Interviewer: The target is the addiction module antitoxin RelB, from the Parcubacteria group.

Target sequence: MFEITYHKKIVDDISIISSSHKNAIKKAIEEKLTNSPDFFGKPLQFSLAGLRSLRVGDYRIIFQLKKKEVFIILIAHRSVVYTLVNKRI

Starting minibinder: NMTLQEILEKIKTMNEDEKKALRKIAKKYYKAALKAARQTKDKKELKKYRDILQAVQMIAAQLDQKDLDDSADDAVSEVRKKLKQ

Folding the sequences together gives this model.
């Protein structure tokens, strides 16, 4: 099982997300990223190489996969996530 | 030719006509790259088509083009699977 850790700004990311979408995101992290982050997290390419993305509806969870650790970098709507992640890394 | 990141930033300021044109271009690249990826076993070419498809996926996501976003995401997964064979 993988330990889930969060970027300090994740609280800000989720503060603008509805309760139903937050619950779905939490469930996906707990069910997919805790157990099989390499299977469920799609590797990103280009300037984002080394990061992975998990889709939850219209939201994306950007994370870094380390040895037995999933570091959650950003949670955002698909329409903005790929530009926001450059500002966070 | 703009980098992918430059394209993603430019979408923020595009008008609707520019977005419509980009949606058509992205769909064209999706169809061509997926077709080509299905017809080759060369891993170097597969990596190229995977990258094109992921660029399409990111552009479609930012254009809020859900059907192409989903289709390109599936296509990336399909090509990743072939790369592991």
């Amino acid at each position: 099982m993988f330990e889930i850790t969060y970027h300090k700004k994740i609280v800000d990311d989720i503060s603008i997300i509805s309760s139903s979408h937050k619950n779905a995101i939490k469930k996906a992290i707990e069910e997919k990223l805790t157990n099989s982050p390499d299977f469920f997290g799609k590797p990103l390419q280009f300037s984002l190489a080394g990061l992975r993305s998990l889709r939850v509806g219209d939201y994306r969870i950007i994370f870094q996969l380390k040895k037995k650790e999933v570091f959650i970098i950003l949670i955002a709507h698909r329409s903005v996530v790929y530009t926001l992640v450059n500002k966070r890394i | 030719n703009m980098t992918l990141q430059e394209i993603l930033e430019k979408i923020k300021t595009m008008n609707e006509d520019e977005k419509k044109a980009l949606r058509k271009i992205a769909k064209k690249y999706y169809k061509a790259a997926l077709k080509a990826a299905r017809q080759t076993k060369d891993k170097k070419e597969l990596k190229k088509y995977r990258d094109i498809l992921q660029a399409v996926q990111m552009i479609a996501a930012q254009l809020d083009q859900k059907d192409l976003d989903d289709s390109a995401d599936d296509a990336v997964s399909e090509v990743r699977k072939k790369l592991k064979q």

Designer: Every structure and binding outcome here is computed rather than measured.

Interviewer: Would p.Ala61Glu in the binder be expected to raise or lower binding?

Designer: Lower it sharply, most likely. Ala61, in helix 3, rests against target Arg78. Glutamate might seem a natural partner for arginine, but the mutant has no reliably predicted binding position, so the site may lack room for it.

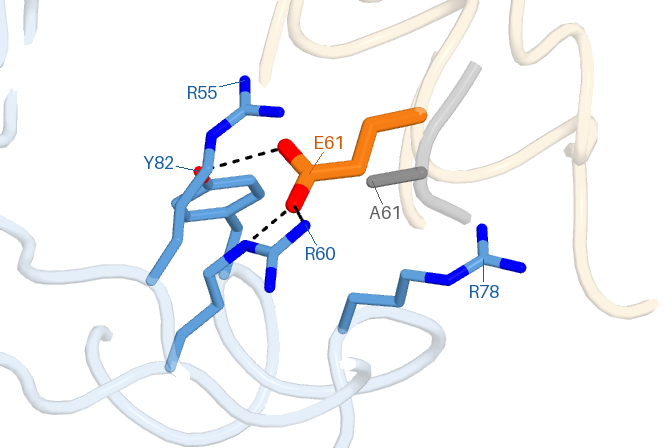
Close-up of p.Ala61Glu with target Arg55, Arg60, Arg78 and Tyr82, showing the old side chain in gray, the new in orange and target residues in blue. Dashes in these pictures mark polar contacts in a single prediction; some don't hold up in repeat predictions, and the text doesn't count them.

Interviewer: Do p.Gln5Thr and p.Leu8Pro together make a better or a worse binder?

Designer: A much worse one, by prediction. In helix 1, Gln5 hydrogen-bonds to target Asn86, while Leu8 grazes target Tyr82 and Thr83. Neither replacement keeps a steady contact, and binder Gln54 loses its hydrogen bond to the backbone of target Pro43. Threonine is shorter and proline disrupts helices, so either could be responsible.

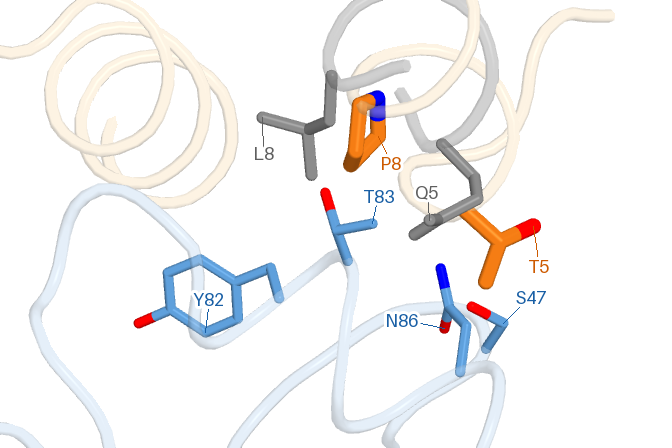
The mutations p.Gln5Thr and p.Leu8Pro, with target Ser47, Tyr82, Thr83 and Asn86.

Interviewer: Is p.Ala55Val tolerated without loss of predicted affinity?

Designer: Yes, with predicted affinity about unchanged. Both side chains lie against target Phe46 from helix 3, and binder Asp70 gains a backbone hydrogen bond with target Arg55. The extra nonpolar bulk seems to fit without helping, so the starting design remains the running best.

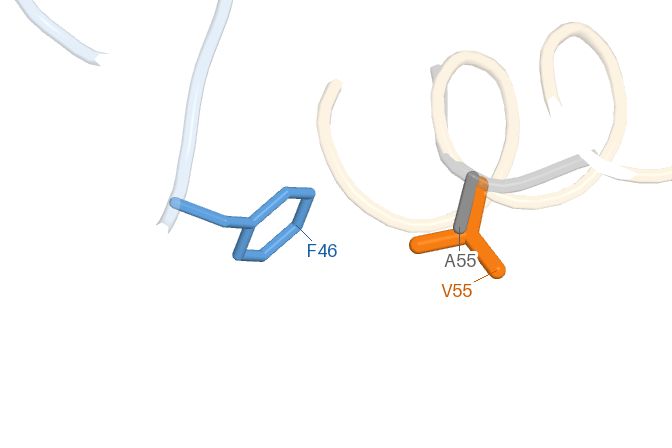
The mutation p.Ala55Val, with target Phe46.

Interviewer: Is p.Asp64Asn predicted to raise or lower binding?

Designer: Raise it, most likely. Asp64, in the loop between helices 3 and 4, forms a salt bridge with target Arg78, and asparagine makes a hydrogen bond instead. That swap alone doesn't explain the gain, though a neutral amide may sit more comfortably near the binder's other acidic residues. This mutant becomes the running best.

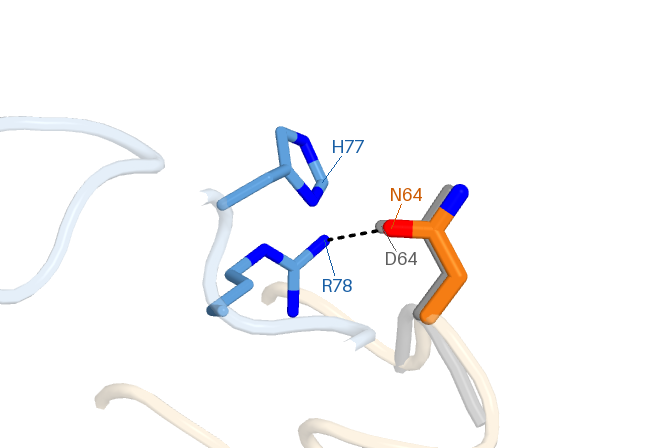
The mutation p.Asp64Asn, with target His77 and Arg78.

Interviewer: How do you assess p.Gln57Glu with p.Gln62Ala, better or worse?

Designer: Better, in the predictions. Both are in helix 3. Glu57 keeps glutamine's hydrogen bond to target Tyr82 and now packs against that residue too. Gln62 skims target Arg78, Ser79, Val80 and Thr83, whereas alanine skims only the first two. An acid may suit this basic surface, or trimming position 62 may ease crowding. Both mutations join Asn64 in the running best.

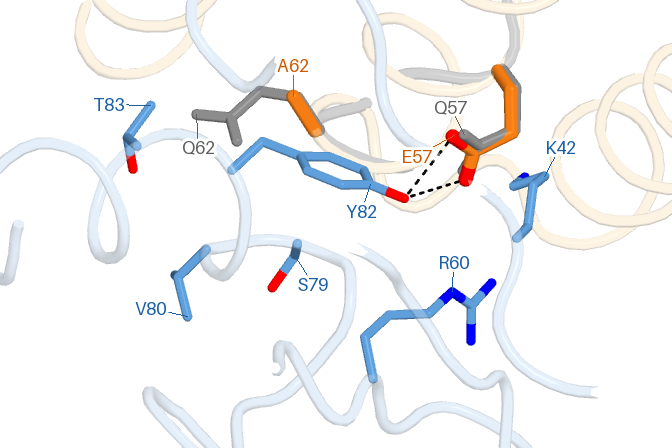
The mutations p.Gln57Glu and p.Gln62Ala, with target Lys42, Arg60, Ser79, Val80, Tyr82 and Thr83.

Interviewer: Does modelled affinity hold up under p.Glu57Gln plus p.Ala62Glu?

Designer: No, predicted affinity falls steeply. Gln57 retains both the hydrogen bond and the packing with target Tyr82, while Glu62 reaches back toward target Val80 and Thr83, touching them only lightly. These contacts say little about so large a drop. Removing the charge at 57 or adding one at 62 could each matter.

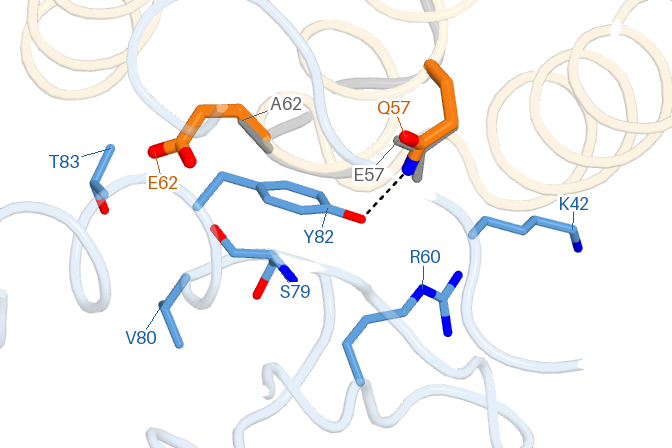
The mutations p.Glu57Gln and p.Ala62Glu, with target Lys42, Arg60, Ser79, Val80, Tyr82 and Thr83.

Interviewer: Which way would p.Glu9Asn and p.Asp69Glu be expected to move binding?

Designer: Down, most likely. In helix 1, Glu9 leans on target Thr83, which asparagine hardly reaches. In helix 4, Glu69 keeps aspartate's salt bridges to target Arg60 and Arg78 and adds one to Arg55. Binder Leu8, Arg50 and Asp51 also gain contacts, but Glu57 and Ala61 lose theirs with target Tyr82. That loss may outweigh the additions.

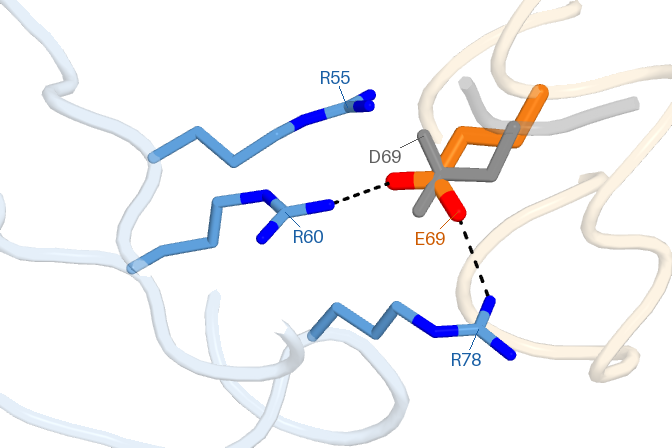
The mutation p.Asp69Glu, with target Arg55, Arg60 and Arg78.

Interviewer: Is the binder better or worse with p.Leu8Ile?

Designer: Neither; it is predicted to stay comparable. Isoleucine brushes target Tyr82 and Thr83 as leucine does, although binder Lys12 slips off Thr83. A hydrophobic residue of the same size apparently serves equally well. The running best keeps Leu8.

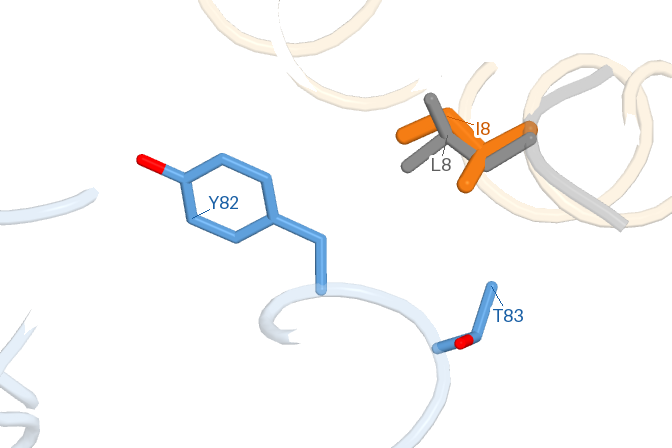
The mutation p.Leu8Ile, with target Tyr82 and Thr83.

Interviewer: And is p.Leu8Glu tolerated?

Designer: No, the modelled loss of affinity is large. Glutamate makes only glancing contact with target Tyr82 and Asn86. Binder Met58 picks up target Phe46, but Glu9 and Lys12 both lose target Thr83. I infer that a hydrophobic residue at position 8 helps seat helix 1, despite touching the target so little.

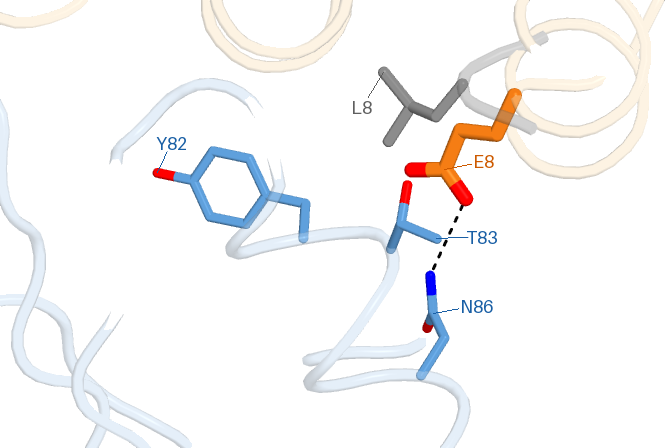
The mutation p.Leu8Glu, with target Tyr82, Thr83 and Asn86.

Interviewer: Relative to the running best, would p.Glu57Phe be expected to raise or lower binding?

Designer: Lower it greatly, most likely. Phenylalanine lies against target Lys42 and Tyr82 but cannot make glutamate's hydrogen bond to the tyrosine. Binder Leu8 gains packing with Tyr82, while Glu9 loses target Thr83. Nonpolar bulk seems a poor substitute for a polar partner here.

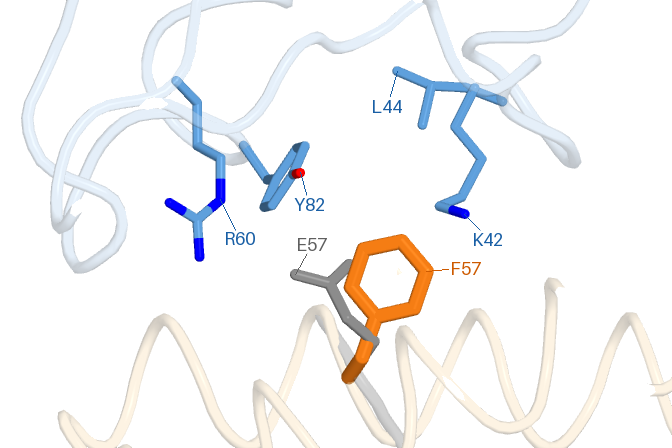
The mutation p.Glu57Phe, with target Lys42, Leu44, Arg60 and Tyr82.

Interviewer: Do p.Glu57Asp and p.Asp70Glu give a better or a worse binder?

Designer: A worse one, as computed. The shorter Asp57 leaves target Tyr82 for a salt bridge with Lys42. In helix 4, Asp70 has a salt bridge and a backbone hydrogen bond with target Arg55, which Glu70 scarcely contacts. Binder Asp73 also stops packing on that arginine. Both charges are preserved, so reach probably matters at one or both sites.

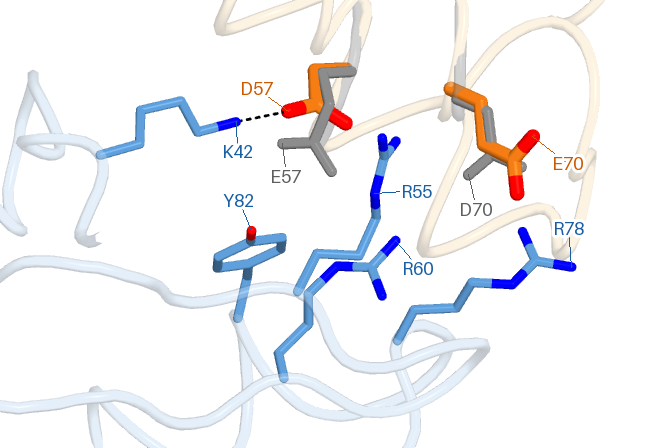
The mutations p.Glu57Asp and p.Asp70Glu, with target Lys42, Arg55, Arg60, Arg78 and Tyr82.

Interviewer: Can the binder take p.Asp70Asn without losing predicted affinity?

Designer: Yes, expected affinity is about the same. Asparagine trades the salt bridge for a hydrogen bond to target Arg55, though binder Asp73 loses its packing there. The charge appears dispensable when a similarly shaped side chain still engages the arginine. Asp70 stays in the running best.

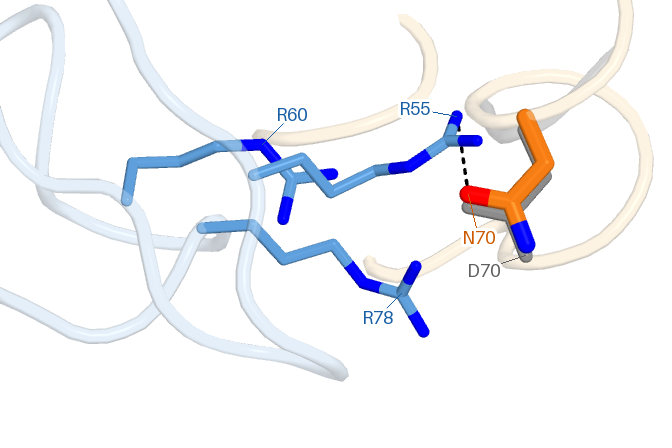
The mutation p.Asp70Asn, with target Arg55, Arg60 and Arg78.

Interviewer: Would p.Asp70Ser strengthen or weaken predicted binding?

Designer: Weaken it, most likely. Serine gives up aspartate's bonds and only grazes target Arg55, probably because it is too short. Binder Asp73 again loses its packing, but it does so with asparagine too, so the missing direct bond is the likelier cause.

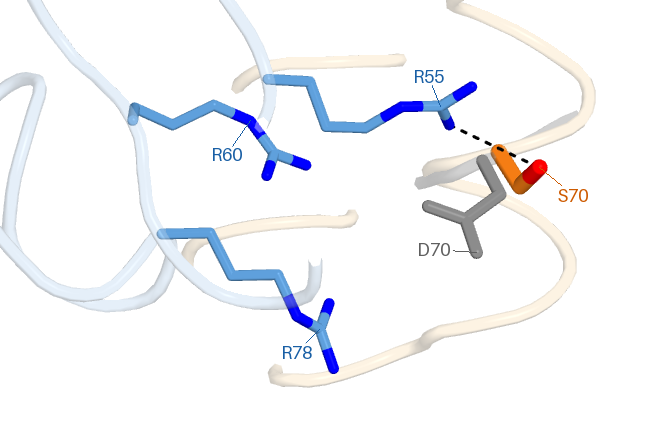
The mutation p.Asp70Ser, with target Arg55, Arg60 and Arg78.

Interviewer: What about p.Gln5Leu with p.Asp70Val, better or worse?

Designer: Far worse, by prediction. Leu5 settles against target Ser47 and Asn86 but gives up glutamine's hydrogen bond to Asn86. Val70 has no polar side-chain group to offer target Arg55 and hardly meets it. Polar links disappear in both helix 1 and helix 4, and I can't divide the cost between them.

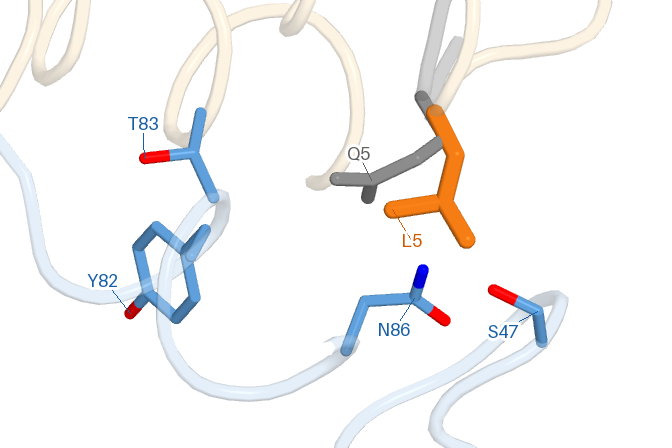
The mutation p.Gln5Leu, with target Ser47, Tyr82, Thr83 and Asn86.

Interviewer: Are p.Leu8Phe and p.Ala61Tyr tolerated together?

Designer: No, predicted affinity drops heavily. In the running best, Leu8 lightly touches target Tyr82 and Thr83, and Ala61 nestles against target Arg78 and Tyr82. With both rings introduced, no dependable bound arrangement emerges. Crowding at 61 would fit the glutamate result, but Phe8 may also contribute.

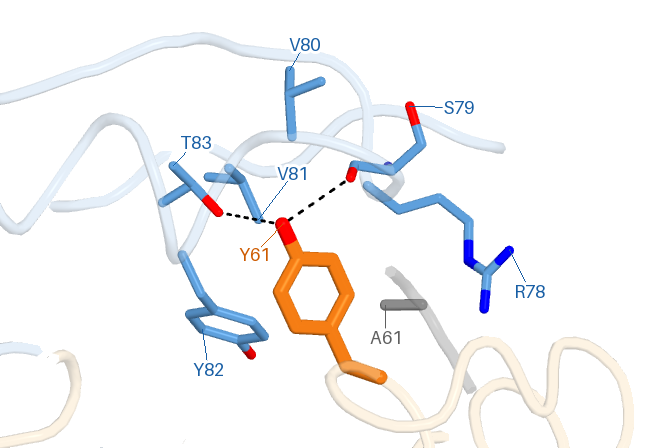
The mutation p.Ala61Tyr, with target Arg78, Ser79, Val80, Val81, Tyr82 and Thr83.

Interviewer: Would p.Val76Asp be expected to raise or lower binding?

Designer: Raise it, most likely. Val76, in helix 4, sits against target Lys42, and aspartate keeps that contact while adding a salt bridge. Binder Asp73 gains a backbone hydrogen bond with Lys42, and Glu57 and Asp69 gain salt bridges to target Arg55. Glu57 loses its packing on target Tyr82, and binder Lys66 its salt bridge to target Asp58, but the improved charge pairing seems to outweigh both. The mutation is kept.

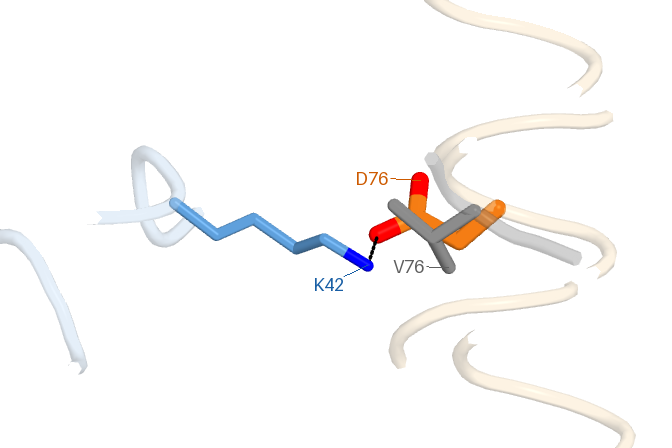
The mutation p.Val76Asp, with target Lys42.

Interviewer: Which design is the best overall?

Designer: The one carrying p.Gln57Glu, p.Gln62Ala, p.Asp64Asn and p.Val76Asp. It is predicted to bind far better than the start, with a confidently modelled interface.

Final sequence: NMTLQEILEKIKTMNEDEKKALRKIAKKYYKAALKAARQTKDKKELKKYRDILQAVEMIAAALNQKDLDDSADDADSEVRKKLKQ

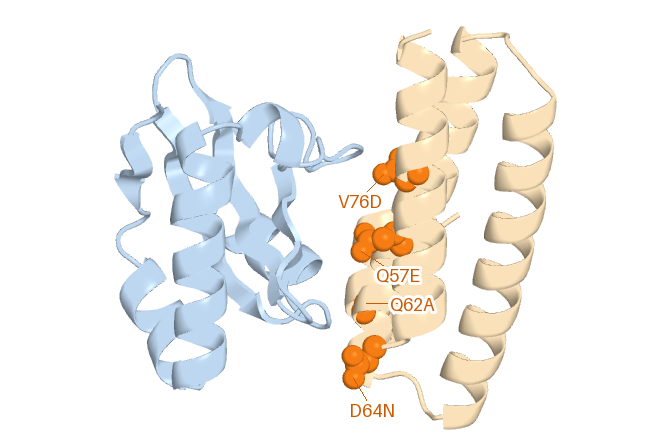
The whole final complex, with the target pale blue, the binder pale orange and side chains that differ from the start as orange spheres.

Interviewer: So what does this target want from a binder?

Designer: The predictions favor acidic side chains facing its basic patch of Lys42, Arg55, Arg60 and Arg78. Binder Asp69, Asp73 and Asp76 supply these from helix 4, while position 70 accepts aspartate or asparagine for bonding to target Arg55. Acid is not favored everywhere, since binder position 64 prefers asparagine beside target Arg78.

In helix 3, they favor glutamate at 57, reaching target Arg55 and Tyr82, and alanine at 61. Alanine at 62 is supported only alongside Glu57. Binder Gln54 hydrogen-bonds to the backbone of target Pro43 and Gln45, and Met58 meets target Tyr82, though neither is varied here. Target Phe46 is covered by binder Leu4, Asp51 and a small nonpolar residue at 55.

In helix 1, they favor leucine or isoleucine at 8 and, on evidence from paired mutations only, keeping Gln5 on target Asn86 and Glu9 on target Thr83. They argue against larger residues at binder position 61, glutamate or probably proline at 8, phenylalanine at 57, and side chains at 70 that lose their hold on target Arg55.